Researcher: A tryptophan stands out on the mostly helical site of our target, a rubrerythrin diiron-binding domain-containing protein from Paenibacillaceae.

The target sequence is: MPQPGLANWPYHRSSDMVITLIQQSIQGERNDELFYDFLIKLAPTPQEKEVITGIRDDERKHRAMFRTLYTQLTGKAPAVADGAPEQLPASYLEGIEKALLGELKAFEKYRTIYLHINPQYRDWIFEIMTDEIKHAGYYNWLYAKNK

The starting minibinder, 64 residues long, is: LRERVARAFVRFRKTGDDADYDAFVEAYNAYVDDLIENEGYTRDQAMSIVFNVLTRAKIEAFGR

Folding the sequences together gives this model.
Amino acid sequence: MPQPGLANWPYHRSSDMVITLIQQSIQGERNDELFYDFLIKLAPTPQEKEVITGIRDDERKHRAMFRTLYTQLTGKAPAVADGAPEQLPASYLEGIEKALLGELKAFEKYRTIYLHINPQYRDWIFEIMTDEIKHAGYYNWLYAKNK
Amino acid sequence: LRERVARAFVRFRKTGDDADYDAFVEAYNAYVDDLIENEGYTRDQAMSIVFNVLTRAKIEAFGR
Repeated sequence: MPQPGLANWPYHRSSDMVITLIQQSIQGERNDELFYDFLIKLAPTPQEKEVITGIRDDERKHRAMFRTLYTQLTGKAPAVADGAPEQLPASYLEGIEKALLGELKAFEKYRTIYLHINPQYRDWIFEIMTDEIKHAGYYNWLYAKNK
Repeated sequence: LRERVARAFVRFRKTGDDADYDAFVEAYNAYVDDLIENEGYTRDQAMSIVFNVLTRAKIEAFGR
């Protein structure tokens, strides 16, 4: 069978797209840490502080996993930037809503990575992706509790 | 080299520190190069072998 344009095969083209999405997912550590610190400090109960701390710890895990996958795919360390300082939310409840919507957008991005990454890496992406849905569930609960 | 990359990965995964990531990248590339040069693997094969080492280390250290 003739090789049907291997240069145009979707996985070959999407490897640059996948690497770009992984690089995006590594960025913004300082702003993320400030955001979680804000929520943890404002959370009105120890239970809510504990839930948000667990989410922050999962997000730290995800960043390390994405940096590892970047090295796996490229042999290199990615450039990492903190970006411009972001304004913190006006309130705990506003912050919870922002976080909830952010988790859902992240889930869609990670699903795109999952669908296009070499299958041998999919278990790692599945863990990251399903954690985002777990976090969205927690933020939804926190919002309902405090609205 | 196998144990070195596994330890460097686990440490980086625990700390998230840039210095630990740099040590991991160095250990990663050293082990990949060794598999290619001394064991006769292709780069794709070496990369798969190293990723399996990282995944096992992740499970052993963190439970998943």

How do they meet?

Modeller: Every structure and binding outcome here is computed, and none comes from measurement. That tryptophan, target Trp124, touches the binder's first and third helices. The second helix lies along target Arg67, Thr71, Gln72 and the loop that follows them.

Researcher: Does mutating binder Arg13 to Met and Phe51 to Thr improve on the starting design?

Modeller: No, predicted binding declines sharply. Phe51, on the third helix, rests against target Leu69, Gln72, Tyr121 and Trp124, whereas Thr offers only a hydrogen bond to Gln72. On the first helix, Met13 removes a positive charge beside target Lys61. The binder shifts, plausibly for want of the ring, though the two effects cannot be separated.

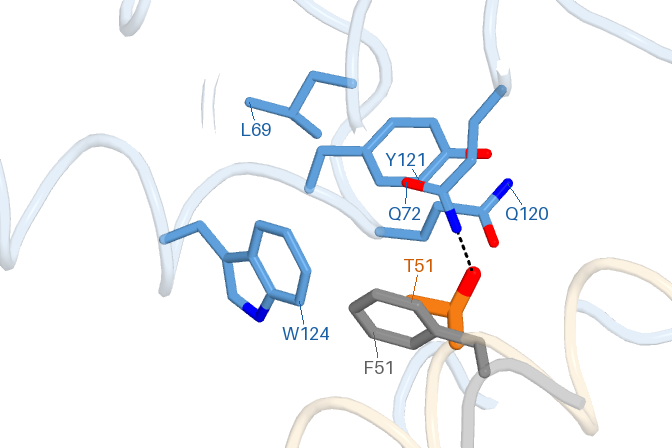
Binder Phe51 to Thr near target Leu69, Gln72, Tyr121 and Trp124, with the old side chain gray, the new one orange and target residues blue. Throughout, dashed lines are the polar contacts of just the one model drawn; the description keeps to bonds found in a majority of the models.

Researcher: Could Phe12 to Leu cost the binder some of its grip?

Modeller: Yes, the modelled grip loosens greatly. Phe12, on the first helix, covers target Ala64 and Arg67, but Leu reaches only Ala64. Hydrophobicity alone seems insufficient here, perhaps because a flat ring lies better along an arginine.

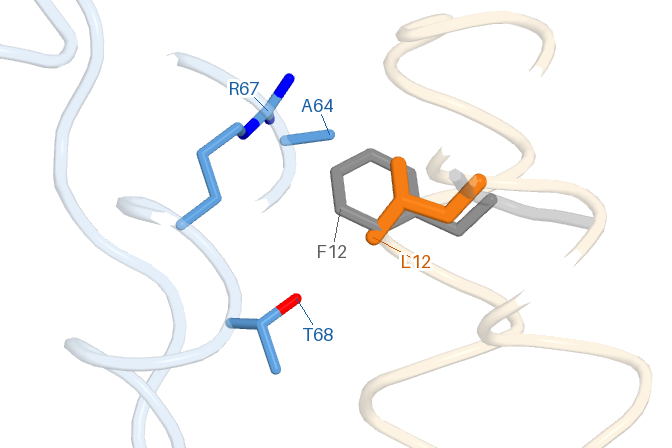
Binder Phe12 to Leu beside target Ala64, Arg67 and Thr68.

Researcher: What is the net effect of Phe9 to Lys with Arg64 to Phe?

Modeller: A large predicted loss, with no reliable placement of the binder. Originally, first-helix Phe9 sits against target Thr68 and Trp124, and the binder's terminal Arg64 forms a salt bridge with target Glu127. Burying a charge or removing that bridge could each be costly.

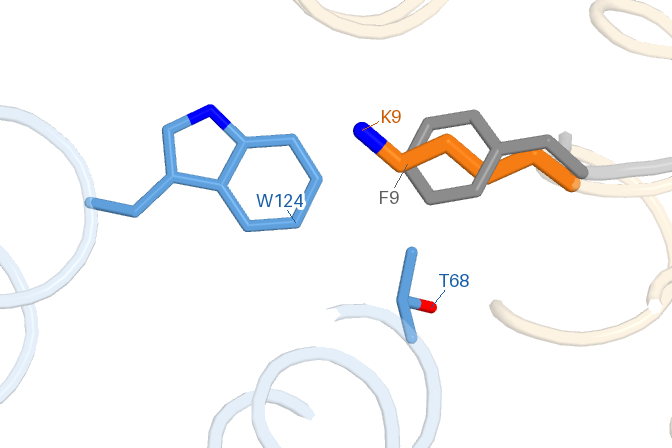
Binder Phe9 to Lys, overlaid on the earlier pose, with target Thr68 and Trp124.

Researcher: Do Arg13 to Asp and Tyr28 to Gln improve recognition of the target?

Modeller: No, predicted recognition worsens. Asp13 only grazes target Lys61, despite their opposite charges. On the second helix, Gln28 keeps a hydrogen bond to target Gln72 but loses the tyrosine's packing against Thr71 and Gln72. Either loss of contact could matter.

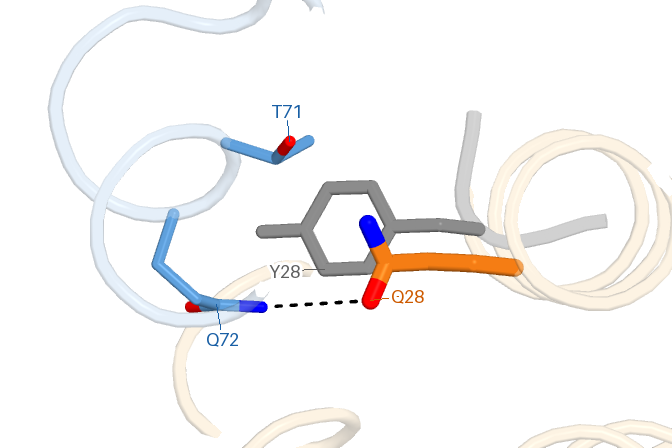
Binder Tyr28 to Gln beside target Thr71 and Gln72.

Researcher: Does the variant with Asn29 to Asp and Ser48 to Gln outperform the start?

Modeller: No, it is predicted to underperform badly. Asn29, on the second helix, hydrogen-bonds to the backbone of target Gly75, and Asp, lacking a side-chain donor, makes no lasting contact. Third-helix Ser48 hydrogen-bonds to target Gln120, which the longer Gln merely brushes.

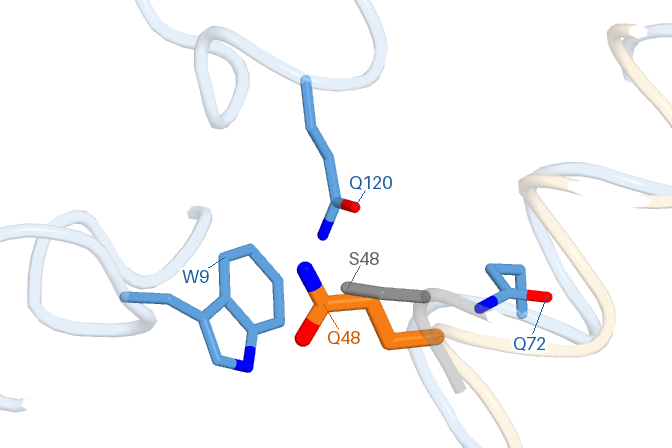
Binder Ser48 to Gln near target Trp9, Gln72 and Gln120.

Researcher: Is binding improved by Asn29 to His alone?

Modeller: Yes, predicted binding improves. His keeps the hydrogen bond to the backbone of target Gly75 and also settles against that residue. Glycine leaves its backbone accessible, which probably suits a small polar ring. Although binder Val25 and Tyr28 give up some contact, this becomes the best design so far, and His29 carries forward.

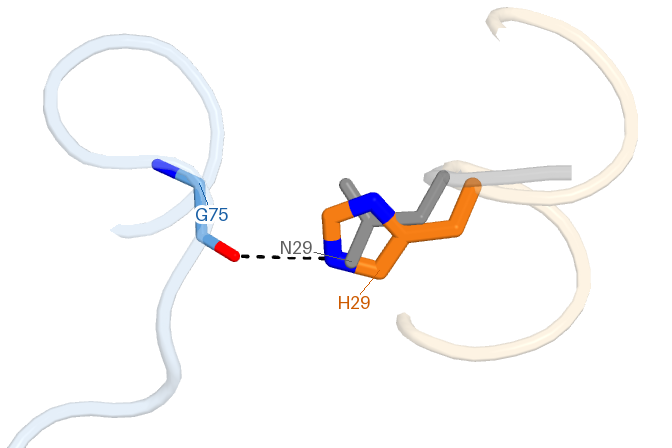
Binder Asn29 to His beside target Gly75.

Researcher: Could Phe12 to Leu with Lys58 to Ala weaken that design's grip?

Modeller: Yes, the computed grip is much looser. Leu12 again misses target Arg67. Lys58, on the third helix, lays its hydrocarbon stem against target Met65 and Trp124 and pairs its charge with Glu127, and Ala does neither. Since Leu12 is harmful by itself, the cost of Ala58 is uncertain.

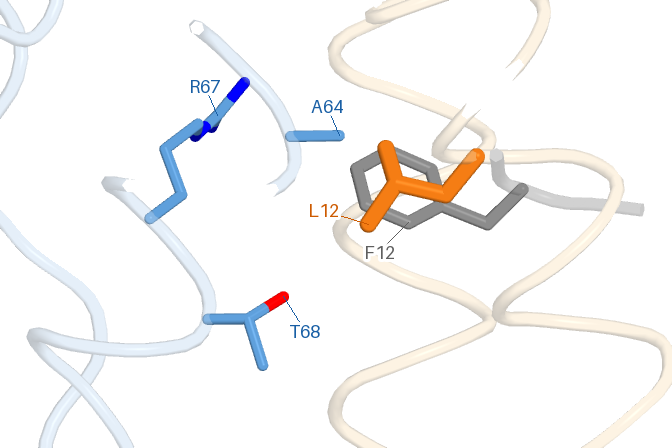
Binder Phe12 to Leu with target Ala64, Arg67 and Thr68.

Researcher: On balance, what comes of Phe9 to Met with His29 to Tyr?

Modeller: A large net loss in predicted binding. Tyr29 retains the contacts with target Gly75 and adds a hydrogen bond to the Lys76 backbone. Met9, however, only skims target Thr68 and Trp124. That makes the missing Phe9 ring the likelier cause, without clearing Tyr29.

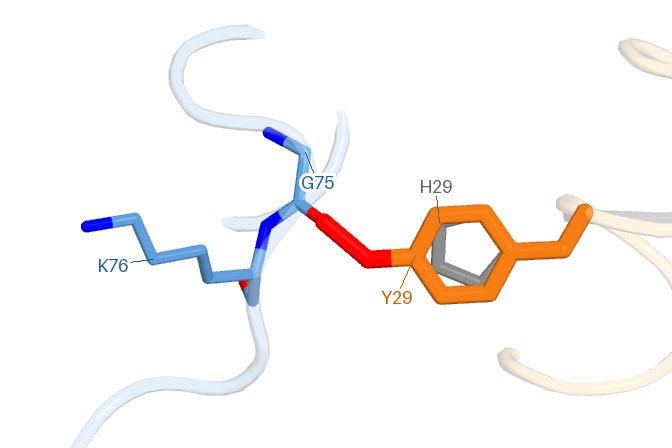
Binder His29 to Tyr near target Gly75 and Lys76, with the old binder overlaid on the new pose.

Researcher: Do Arg13 to Lys and Thr55 to Val confer better recognition?

Modeller: No, modelled recognition is far worse, and no trustworthy pose emerges. Lys preserves the positive charge that sat by target Lys61. Val resembles third-helix Thr55 in size but lacks the hydroxyl that hydrogen-bonds to target Trp124. That bond may matter, but there are no new contacts to confirm it.

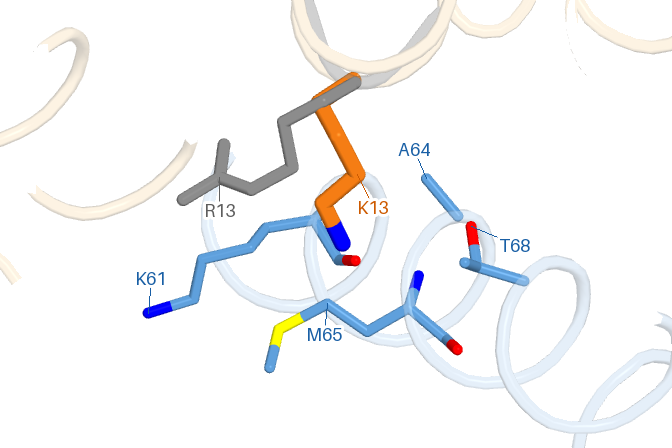
Binder Arg13 to Lys, overlaid on the earlier pose, with target Lys61, Ala64, Met65 and Thr68.

Researcher: Does Phe9 to Arg with Arg64 to Pro outperform the best design so far?

Modeller: No, it falls far short in the predictions, and its position on the target is uncertain. Arg9 puts a charge where a ring met target Thr68 and Trp124, while Pro64 cannot form the salt bridge to target Glu127. Either could be responsible.

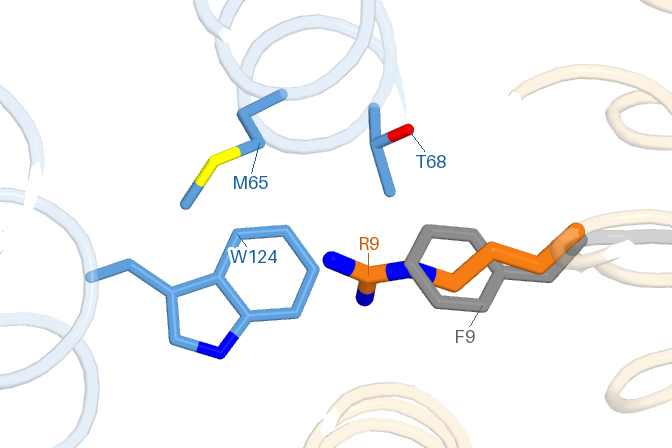
Binder Phe9 to Arg, overlaid on the earlier pose, with target Met65, Thr68 and Trp124.

Researcher: Compared with the best design so far, does the Met47 to Tyr variant bind better?

Modeller: No, predicted binding declines steeply. This third-helix position hydrogen-bonds to target Gln72 through its own backbone both before and after, so the contacts do not explain the drop.

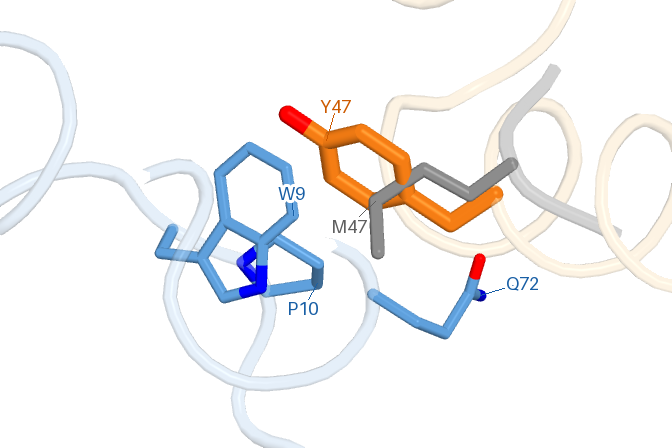
Binder Met47 to Tyr near target Trp9, Pro10 and Gln72.

Researcher: Could Arg13 to Tyr with Gln45 to Glu cost some grip?

Modeller: No, the predicted grip tightens. Arg13 holds a positive charge near target Lys61, whereas neutral Tyr lies against both Lys61 and Met65. Less repulsion and more packing plausibly help, even as binder Leu54 leaves target Trp124. Position 45, on the third helix, makes no persistent contact either way, though Glu could contribute indirectly. Both mutations carry forward.

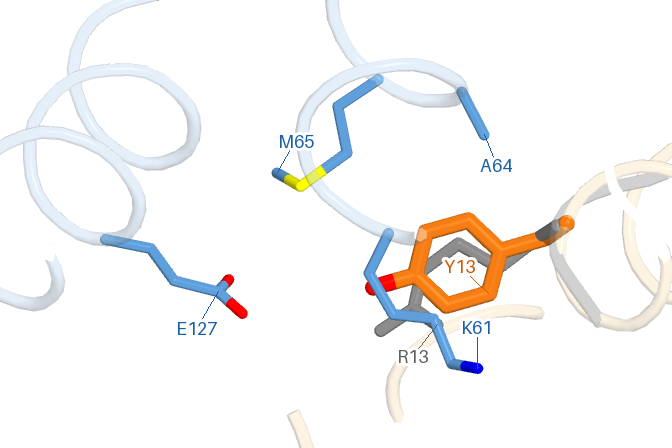
Binder Arg13 to Tyr among target Lys61, Ala64, Met65 and Glu127.

Researcher: What is the net effect of Phe12 to Trp and Tyr28 to Ala?

Modeller: A net loss in computed binding. Trp12 still covers target Ala64 and Arg67, but Ala28 gives up the tyrosine's hold on target Thr71 and Gln72, and neighbouring binder His29 loses target Gly75. This suggests that Tyr28 steadies the second helix, although Trp12 may share the blame.

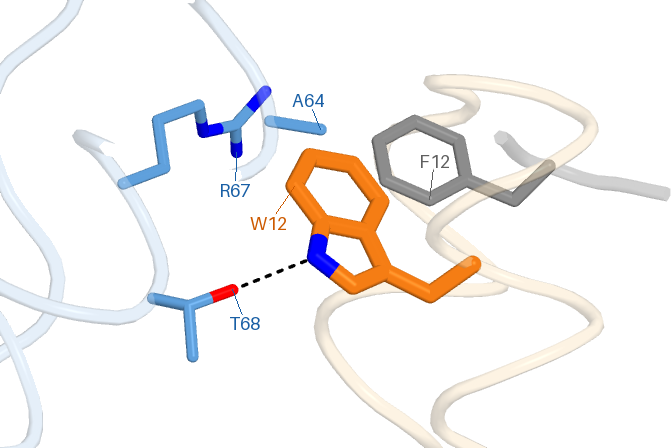
Binder Phe12 to Trp beside target Ala64, Arg67 and Thr68.

Researcher: Is the target recognized better with Met47 to Phe and Phe51 to Val?

Modeller: No, predicted recognition worsens greatly. Phe47 loses the contacts with target Gln72 and only grazes Pro10, Gln120 and Tyr121. Val51 touches target Gln120, Tyr121 and Trp124 but no longer Leu69 or Gln72. Both positions thus let go of Gln72, which may unsettle the third helix.

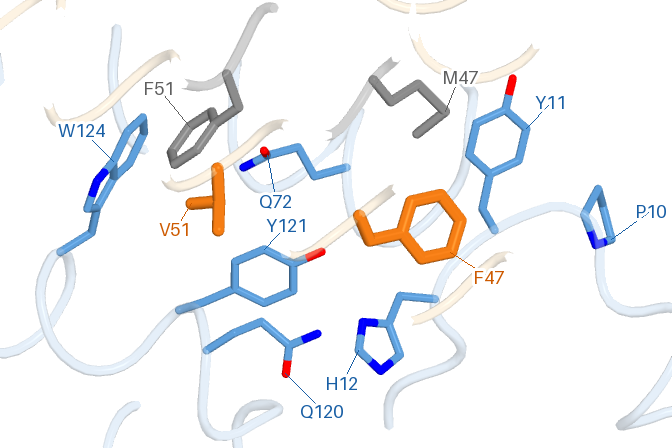
Binder Met47 to Phe and Phe51 to Val near target Pro10, Gln72, Gln120, Tyr121 and Trp124.

Researcher: Does Met47 to Lys with Ile59 to Lys outperform the best design so far?

Modeller: Yes, it is predicted to outperform it. Lys47 keeps methionine's contacts with target Gln72 and adds a hydrogen bond to that residue's backbone, as a flexible chain tipped with a donor can. Binder Ser48, Phe51 and Asn52 also gain contacts with target Gln120. Further along the third helix, position 59 has no stable target contact before or after, so Lys47 is the likelier contributor. Both mutations are kept.

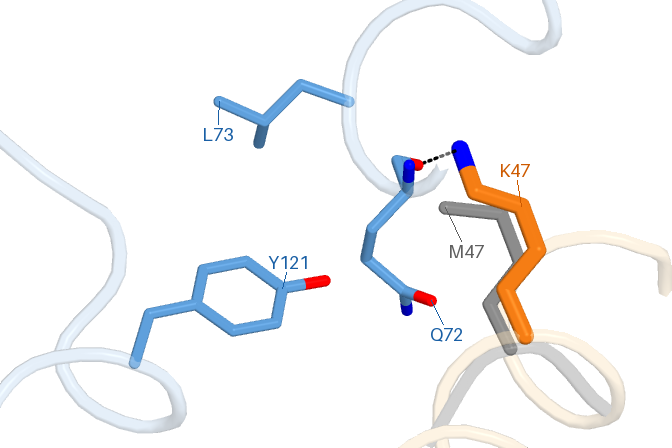
Binder Met47 to Lys beside target Gln72, Leu73 and Tyr121.

Researcher: Does Lys47 to His improve binding over that design?

Modeller: No, modelled binding declines. His loses the hydrogen bonds to target Gln72 and scarcely reaches it, while binder Asn52 loses its bond to target Gln120. A short ring apparently cannot replace the long, flexible chain.

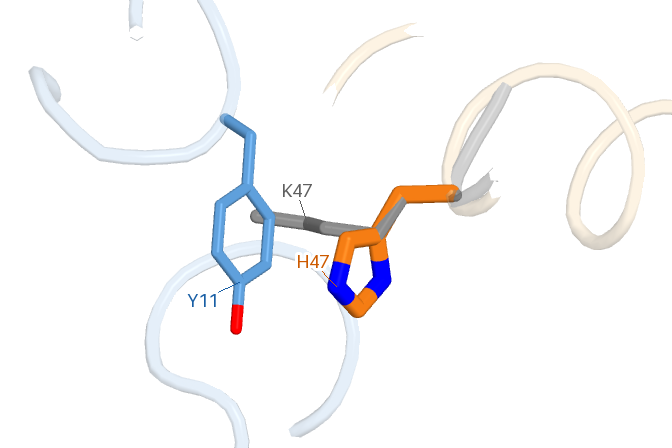
Binder Lys47 to His near target Tyr11, with the old binder overlaid on the new pose.

Researcher: Could Tyr13 to Asp loosen the binder's hold?

Modeller: Yes, the expected hold is far weaker. Asp trades the ring's packing against target Lys61 and Met65 for glancing contact, and the backbone of binder Lys14 loses its hydrogen bond to Lys61. Covering this patch seems to matter more than offering it an opposite charge.

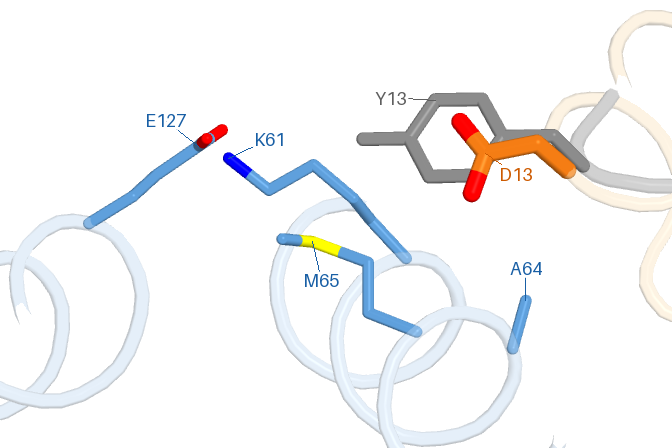
Binder Tyr13 to Asp among target Lys61, Ala64, Met65 and Glu127.

Researcher: What is the overall effect of Phe9 to Asp with Phe51 to Arg?

Modeller: A large predicted loss, leaving no dependable bound arrangement. Both phenylalanines touch target Trp124, and charged replacements would probably be costly to bury there. Their separate shares are unknown.

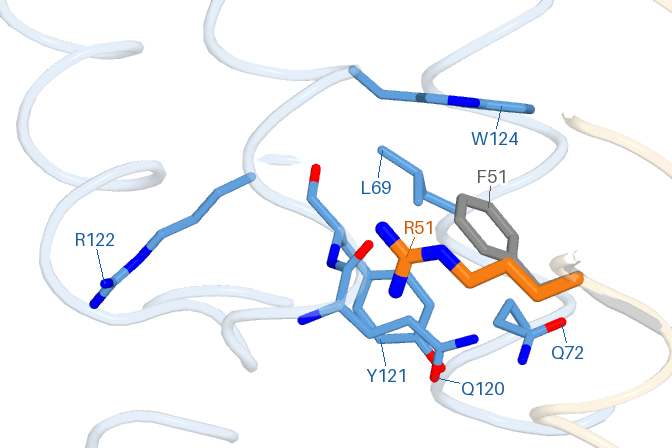
Binder Phe51 to Arg, overlaid on the earlier pose, with target Leu69, Gln72, Gln120, Tyr121 and Trp124.

Researcher: Which design is best overall?

Modeller: The one combining Arg13 to Tyr, Asn29 to His, Gln45 to Glu, Met47 to Lys and Ile59 to Lys. It is predicted to bind far better than the start, and its interface is modelled with confidence.

Its sequence is: LRERVARAFVRFYKTGDDADYDAFVEAYHAYVDDLIENEGYTRDEAKSIVFNVLTRAKKEAFGR

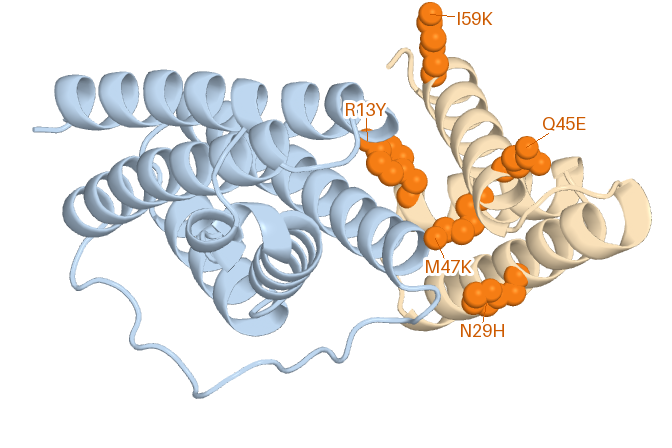
The whole final complex, with the target pale blue, the binder pale orange and side chains that differ from the start as orange spheres.

Researcher: What does this target want from a binder?

Modeller: The predictions favor an aromatic centre: binder Phe9 and Phe51 against target Trp124, Phe12 across target Ala64 and Arg67, and Tyr28 on target Thr71 and Gln72. Of these, only Phe12 is mutated alone, so the others rest on paired mutations.

Around that centre, they favor a neutral ring at binder position 13 over target Lys61 and Met65, a small hydrogen-bonding ring at 29 against target Gly75, and a long, flexible donor at 47 for target Gln72. The best design also retains hydrogen bonds from binder Ser48 and Thr55, and salt bridges from binder Lys58 and Arg64 to target Glu127, though their individual worth is unresolved.

The predictions argue against shrinking or charging the central aromatics, placing Asp at 13, or putting a ring at 47. Even a mild substitution, such as Leu for Phe12, can carry a large predicted cost.